# An antibody Fv against an Actinomycetes helix-turn-helix protein

The target is an HTH cro/C1-type domain-containing protein from Actinomycetes, or possibly one domain of it: MDTTDQYTQEEIPLSPKGIGTWVRKRRQTLSITQQELATSTNVSRQAIARLEKGSPDVRLSTALDAIQALRGQGNGA

The starting binder is an antibody Fv of 227 residues: VH: QVQLVQSGSEVKKPGASVTVSCKASGYTFLDYSIHWVRQAPGQGLEWIGWILIVNGETNYGQKFEDRVSMTRETSISTAYMELRSLRSDDTAVYYCLTNTLESDSLHAYWGQGTLVTVSS VL: DIQMTQSPSTLSASVGDRVTITCRASQTVDDDLAWYQQKPGKAPNILIYKASSLANGVPARFSGGGSGTEFTLTISGLQPDDFATYYCQQSYESPYTFGQGTKVEIK

Predicted starting complex, target first:
Amino acid sequence: MDTTDQYTQEEIPLSPKGIGTWVRKRRQTLSITQQELATSTNVSRQAIARLEKGSPDVRLSTALDAIQALRGQGNGA
Amino acid sequence: QVQLVQSGSEVKKPGASVTVSCKASGYTFLDYSIHWVRQAPGQGLEWIGWILIVNGETNYGQKFEDRVSMTRETSISTAYMELRSLRSDDTAVYYCLTNTLESDSLHAYWGQGTLVTVSS
Amino acid sequence: DIQMTQSPSTLSASVGDRVTITCRASQTVDDDLAWYQQKPGKAPNILIYKASSLANGVPARFSGGGSGTEFTLTISGLQPDDFATYYCQQSYESPYTFGQGTKVEIK
């Protein structure tokens, strides 16, 4: 039985691949486009795409800002 | 100005180990990974691995996994690569590098290289 | 491991020529492909990332193309400073392998 998405309480693996997978899944669960997440975190959509692919070259602040936006409910407002 | 400054050249015998250092300046060291790449004399480039500076996580090419260790000391903005059980075909110039992406403008910064010579 | 194969291995050309170097991947690497230029005794310099994006400060005579498994680097109007060795590298999946290199020589 799945009573919640559990994405807001899920522990995020602290590897580039783990962060990328979590960001993509969380963003999709919230029905947020890559462009919308990029706008809310003040980066390019390409930066979000690199993050979701698990690149080790993504800047730490980009990863943290994306996680914070998605944990803060990522409301499309 | 971003700069990666590596330790000096080394001469080693087969079976020894070598550690190359890479001191970073001009950017926030914790923000980015460090990659290590080598080039044997007259040969092409070979990727060895990366280290994620914030937590020390590493990813090594399978060829090197049994013999390489990458570490960092964040208090002095320095990354290290140790290669153990050296053999003559480990003779190469070893480079550290970082890739930074700012507003869709990519910069790749390379250290000056460290020649490691392995000979009997 | 994804194998990257460059062709040709060596290329002779004159100043002003248009030259094209090909890089083939053994499986798809999407557009996660970079091109580097290296001169003797120096570290490589990046030219192209994401298959076709010019890195900061790179002259417009350099261009990259392709996706998936086939990629090209083109130099339009070869200059004396362009005689060097060129490498492609994929960053799609670890290990991040390089092509074997293409040396561009003066004819």

Binder residues carry H: for the heavy chain or L: for the light chain, and target residues have no prefix. Numbering is sequential along each chain, not by an antibody scheme. All structures and binding effects here are computed, and none is measured.

The site includes the target loop from Pro56 to Arg59 and the start of the following helix, met mainly by CDR-H1 and CDR-H3. CDR-H2 lies along Leu14 to Pro16, CDR-H3 also reaches Ser44 and Arg50, and CDR-L1 faces Lys53. Each trial makes one mutation in the baseline, meaning the best design so far.

## Polar contacts at Asp57 and Ser44

We begin in CDR-H3, with serine in place of H:Asn99. Against the target, this variant is predicted to perform worse than the baseline. The asparagine rests against Asp57 and hydrogen-bonds to it. The serine variant cannot be placed reliably, so its contacts are unknown, but a shorter side chain may well fall short of the carboxylate.

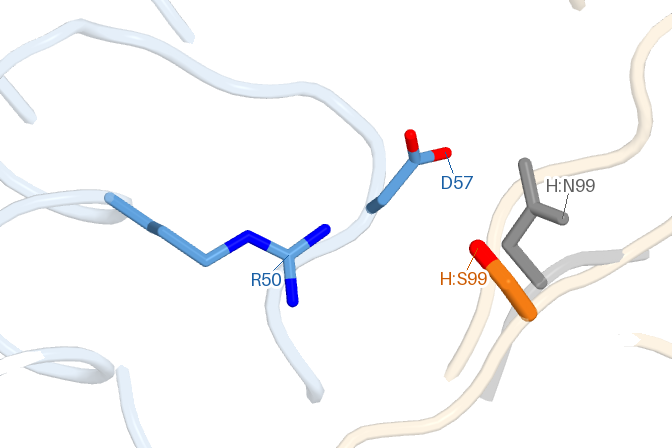
Serine (orange) in place of H:Asn99 (gray), with target residues Arg50 and Asp57 in blue. In every panel, a dashed line is a polar contact in that particular model; the text counts only contacts that most of the models share.

The next trial puts leucine in place of H:Asp104, in the same loop. All told, the variant is expected to bind more weakly. A hydrogen bond to Ser44 gives way to simple packing, and H:His35 picks up packing against Asp57. Apparently neither compensates for taking a polar partner away from the serine hydroxyl.

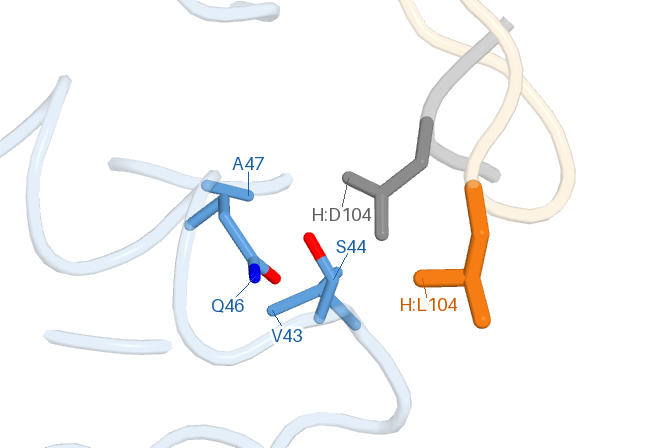
Leucine in place of H:Asp104, with target residues Val43, Ser44, Gln46 and Ala47.

With methionine in place of H:His35, in CDR-H1, the modelled interface binds far worse. The histidine hydrogen-bonds to Asp57, while the variant has no trustworthy binding geometry. Methionine's side chain cannot donate a hydrogen bond, so I suspect it leaves Asp57 poorly satisfied. The starting design remains the baseline.

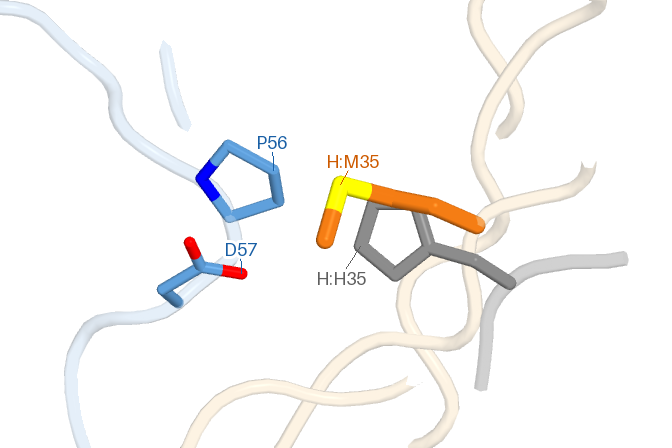
Methionine in place of H:His35, with target residues Pro56 and Asp57.

## Packing against Arg59 and Pro16

Also in CDR-H1, methionine in place of H:Tyr32 is predicted to perform far worse than the baseline. The tyrosine lies against Arg59, and without it the arrangement of the complex is uncertain. An aromatic ring offers arginine a broad, flat surface that a flexible thioether probably cannot reproduce.

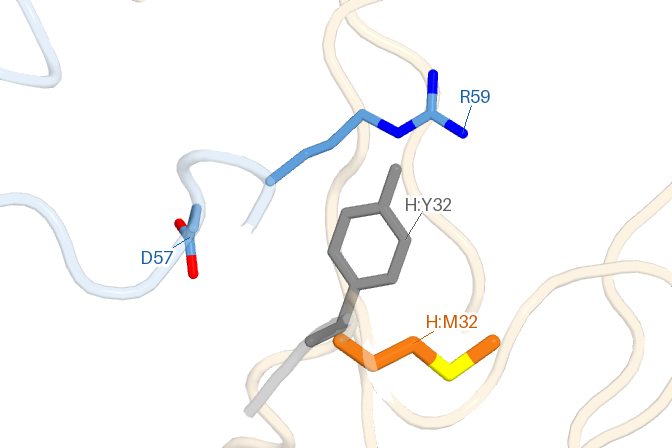
Methionine in place of H:Tyr32, with target residues Asp57 and Arg59.

Aspartate in place of H:Tyr32 gives much weaker computed binding. One could imagine it pairing with Arg59, but no dependable structure emerges to support that. Aspartate gives up the ring's packing surface, and its charge may also be unwelcome near Asp57.

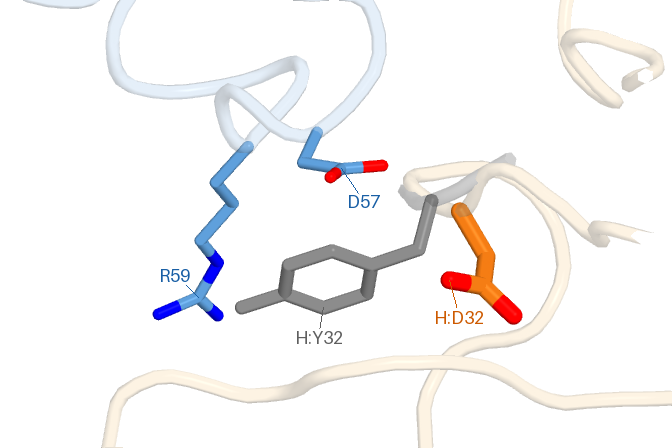
Aspartate in place of H:Tyr32, overlaid on the baseline's pose, with target residues Asp57 and Arg59.

For arginine in place of H:Tyr32, the interface is predicted to bind worse. Again the new contacts cannot be read, though a positive charge beside Arg59 could be costly. Since neutral, acidic and basic replacements all lose ground, the simplest inference is that the tyrosine's own packing matters.

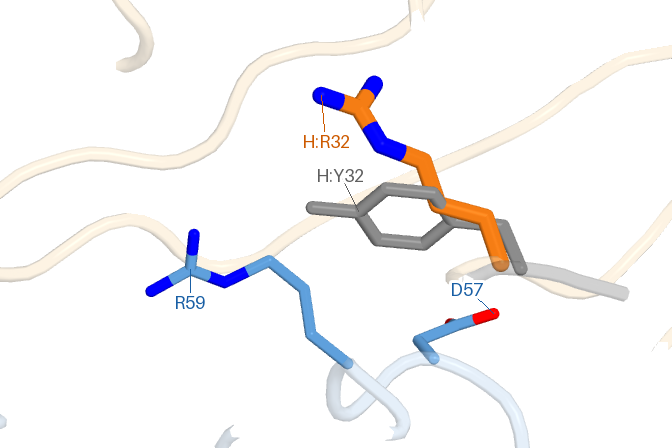
Arginine in place of H:Tyr32, with target residues Asp57 and Arg59.

Over in CDR-H2, arginine in place of H:Leu52 is expected to fare far worse against the target. Leucine makes a nonpolar contact with Pro16, and the arginine variant finds no well-defined fit. A proline ring has nothing to offer a charged group in exchange for the water it would shed.

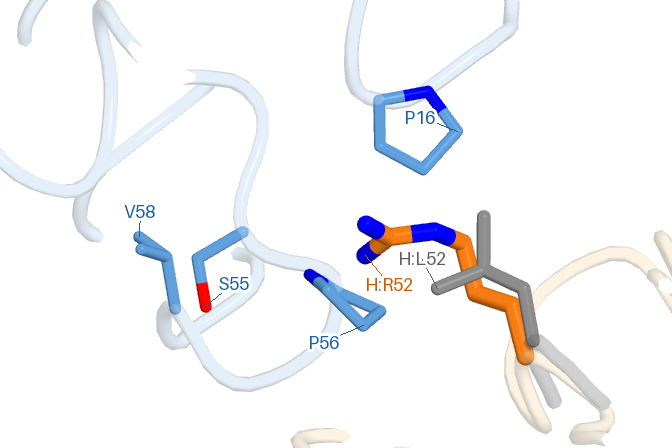
Arginine in place of H:Leu52, with target residues Pro16, Ser55, Pro56 and Val58.

The opposite charge comes with glutamate in place of H:Leu52. Overall, predicted binding is much weaker. This complex is also too uncertain to show what replaces the Pro16 contact. Large losses with either sign suggest that the position needs hydrophobic character, and the baseline keeps its leucine.

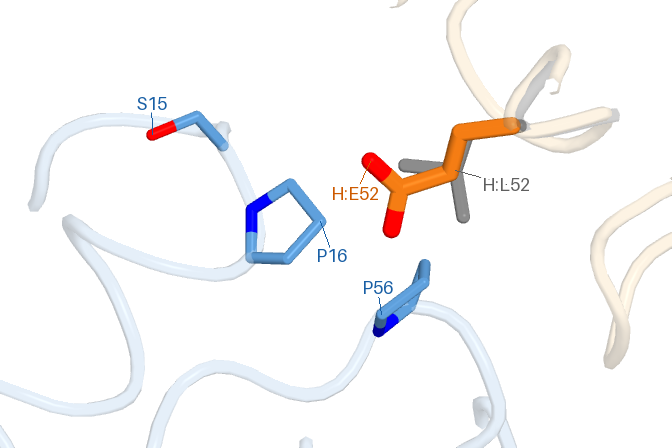
Glutamate in place of H:Leu52, overlaid on the baseline's pose, with target residues Ser15, Pro16 and Pro56.

## Aspartates facing Lys53, Ser44 and Arg59

In CDR-L1, with glutamine in place of L:Asp32, the modelled interface binds worse. The aspartate forms a salt bridge with Lys53, whereas the variant's contacts are unresolved. A neutral amide cannot supply that ion pair, which may be especially useful because L:Lys50 brings another positive charge close to Lys53.

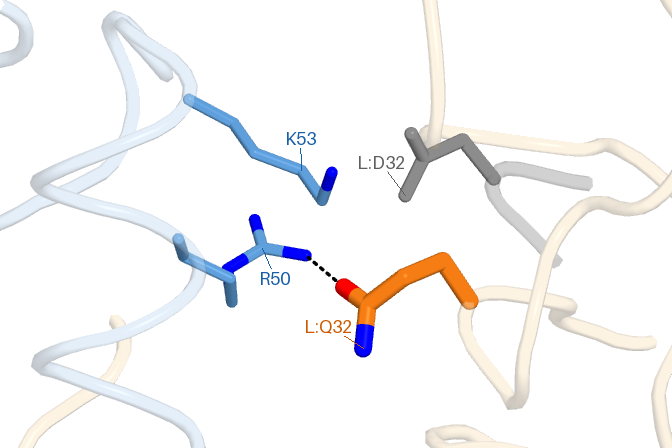
Glutamine in place of L:Asp32, with target residues Arg50 and Lys53.

Back in CDR-H3, glutamine in place of H:Asp104 is predicted to perform below the baseline. The hydrogen bond to Ser44 disappears, and glutamine makes no persistent contact with the target. Taken with the leucine trial, this suggests that polarity alone is insufficient and that aspartate's length or charge matters.

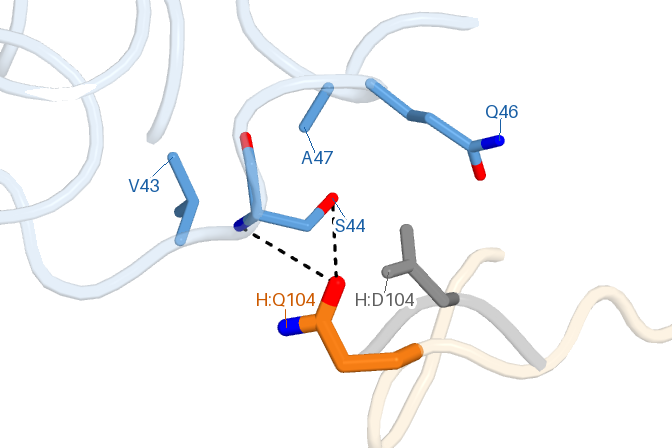
Glutamine in place of H:Asp104, with target residues Val43, Ser44, Gln46 and Ala47.

In CDR-H1, the next mutation is glutamate in place of H:Asp31. All told, this variant is expected to bind more strongly, and it becomes the baseline. It preserves the packing and salt bridge with Arg59, along with the main-chain hydrogen bond to Leu60. It adds hydrogen bonds to the backbone of Leu60 and Ser61 and to the Ser61 side chain. The extra methylene seems to let the carboxylate reach the start of the helix, where free backbone NH groups are natural partners for an acid.

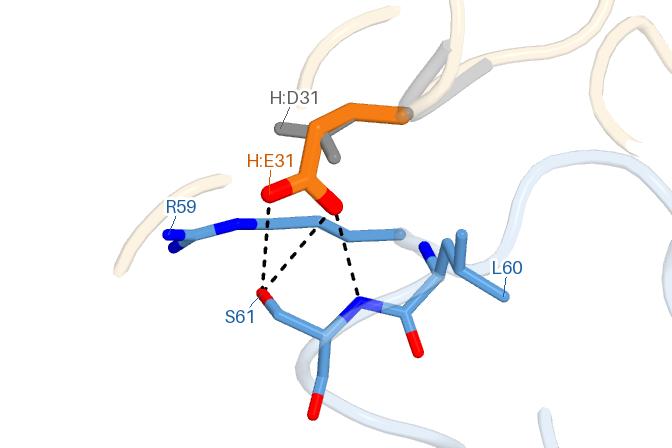
Glutamate in place of H:Asp31, with target residues Arg59, Leu60 and Ser61.

## The heavy-chain loops along the arginines and prolines

With H:Glu31 carried forward, CDR-H3 receives tyrosine in place of H:Leu101. The resulting interface is predicted to bind better, and the mutation joins the baseline. Both side chains lie against Arg50, but the ring may suit the flat guanidinium group better. Elsewhere, H:Asp104 gains a salt bridge to Arg50 and H:Ser33 loses its hydrogen bond to Asp57, so the benefit may partly reflect a wider adjustment.

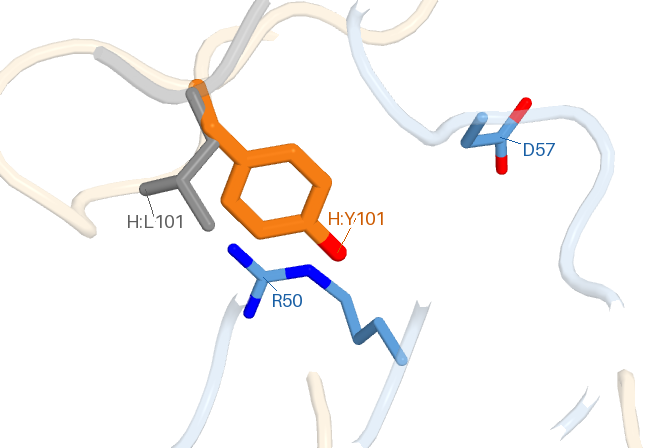
Tyrosine in place of H:Leu101, with target residues Arg50 and Asp57.

In CDR-H1, tyrosine in place of H:Ser33 is computed to perform far worse than this baseline. Serine sits against Pro56 and hydrogen-bonds to its backbone. The variant settles into no convincing position on the target, plausibly because a large ring cannot fit where the chains approach so closely.

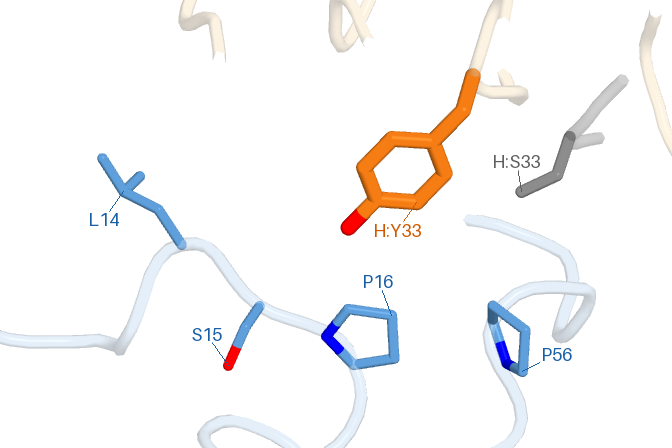
Tyrosine in place of H:Ser33, with target residues Leu14, Ser15, Pro16 and Pro56.

Next comes asparagine in place of H:Glu31. On balance, predicted binding is weaker. Packing against Arg59 and the main-chain bond to Leu60 survive, but the salt bridge and glutamate's additional hydrogen bonds to Leu60 and Ser61 are gone. That fits a need for both reach and negative charge, and glutamate stays.

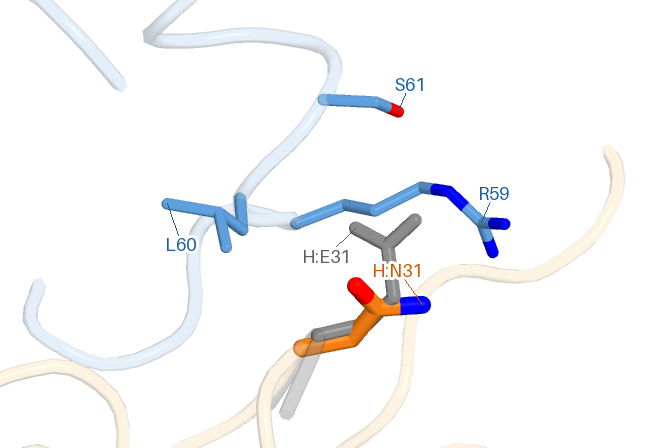
Asparagine in place of H:Glu31, with target residues Arg59, Leu60 and Ser61.

For phenylalanine in place of H:Leu52, the modelled interface binds better, making this the new baseline. The ring maintains the contact with Pro16 and extends to Ile19. It probably helps by covering more of a nonpolar patch, a reading that also accounts for the poor showing of arginine and glutamate here.

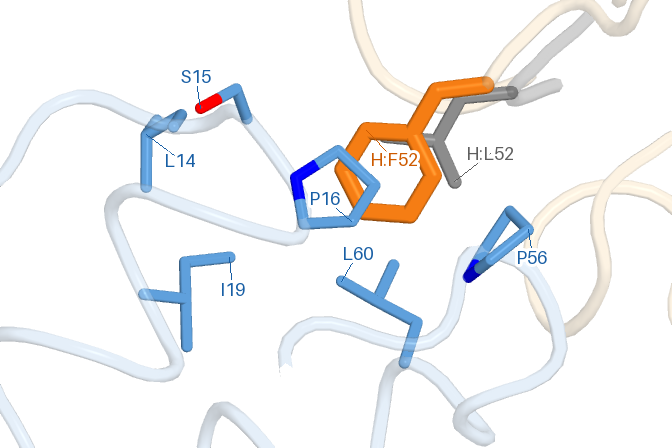
Phenylalanine in place of H:Leu52, with target residues including Pro16, Ile19, Pro56 and Leu60.

Isoleucine in place of H:Ser33 is predicted to perform far worse against the target. It touches Pro16 as well as Pro56, but forfeits the hydrogen bond to the Pro56 backbone. Added packing is therefore no guarantee of a gain. Both replacements for this serine are bulkier, so the trials cannot separate the value of its small size from that of its hydrogen bond.

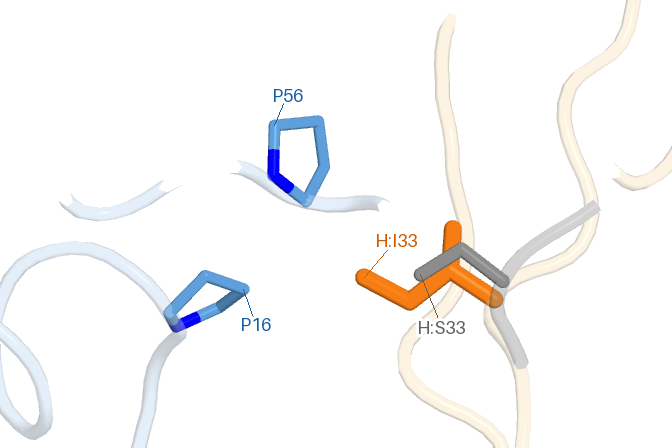
Isoleucine in place of H:Ser33, with target residues Pro16 and Pro56.

With aspartate in place of H:Tyr101, the Fv is expected to bind more weakly overall. Aspartate forms a salt bridge with Arg50 where the ring used to pack. An ion pair carries a desolvation cost, and this one seems to be worth less than the aromatic contact, perhaps because H:Asp104 already pairs with Arg50 in the baseline.

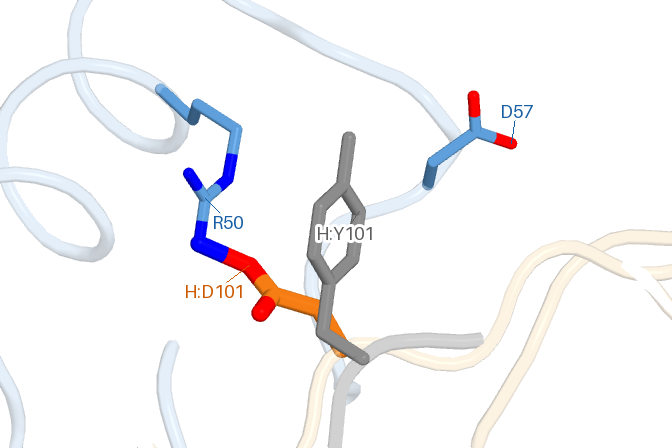
Aspartate in place of H:Tyr101, with target residues Arg50 and Asp57.

For phenylalanine in place of H:Glu31, the interface is predicted to bind far worse. The ring lies against Arg59 and Leu60, the main-chain bond to Leu60 persists, and H:Tyr32 gains a hydrogen bond to Arg59. However, the salt bridge and the carboxylate's bonds to the start of the helix are lost. As with asparagine, the missing acid is the likely cause.

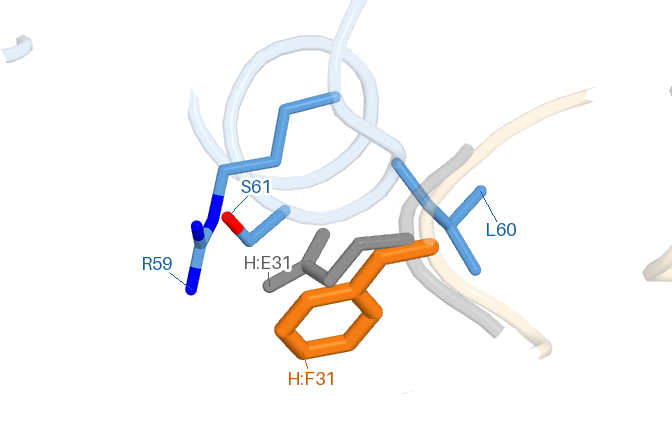
Phenylalanine in place of H:Glu31, with target residues Arg59, Leu60 and Ser61.

## The interface as a whole

The best design carries glutamate in place of H:Asp31, phenylalanine in place of H:Leu52 and tyrosine in place of H:Leu101. It is predicted to bind far better than the starting Fv, and its interface is modelled with confidence.

Its sequence is: VH: QVQLVQSGSEVKKPGASVTVSCKASGYTFLEYSIHWVRQAPGQGLEWIGWIFIVNGETNYGQKFEDRVSMTRETSISTAYMELRSLRSDDTAVYYCLTNTYESDSLHAYWGQGTLVTVSS VL: DIQMTQSPSTLSASVGDRVTITCRASQTVDDDLAWYQQKPGKAPNILIYKASSLANGVPARFSGGGSGTEFTLTISGLQPDDFATYYCQQSYESPYTFGQGTKVEIK

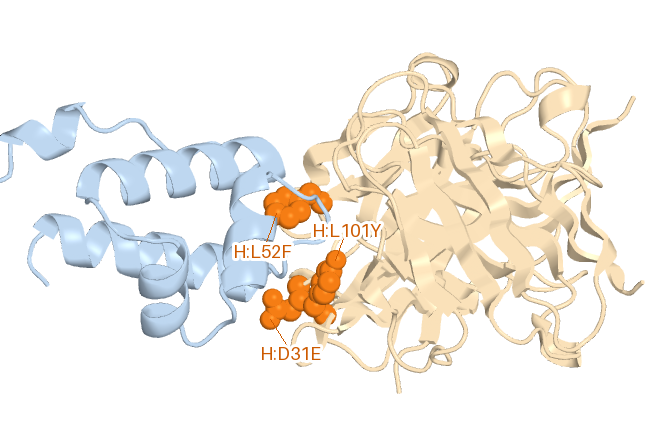
The whole final complex, with the target in pale blue, the binder in pale orange and the side chains that differ from the start as orange spheres.

Along the target's Pro56 to Ser61 stretch, the predictions favor precisely placed polar groups. These are a small hydroxyl at H:Ser33 for the Pro56 backbone, hydrogen-bond partners for Asp57 at H:His35 and H:Asn99, and an acid at H:Glu31 long enough to engage both Arg59 and the start of the helix. They also favor keeping H:Asp104 by Ser44 and Arg50, and L:Asp32 by Lys53.

For packing, the preference is aromatic: H:Tyr32 against Val58 and Arg59, H:Tyr101 against Arg50, and H:Phe52 over Pro16 and Ile19. H:Trp50 and L:Tyr96 also lie against Pro56, though no trial tests them.

The predictions argue against bulk at H:Ser33, charge at H:Phe52, removing the ring of H:Tyr32 or the partners of Asp57, and neutralizing the acids named above. A new contact has to be weighed against the one it displaces: here, trading a hydrogen bond for packing in the same side chain, or an aromatic contact for a salt bridge, lowers predicted binding.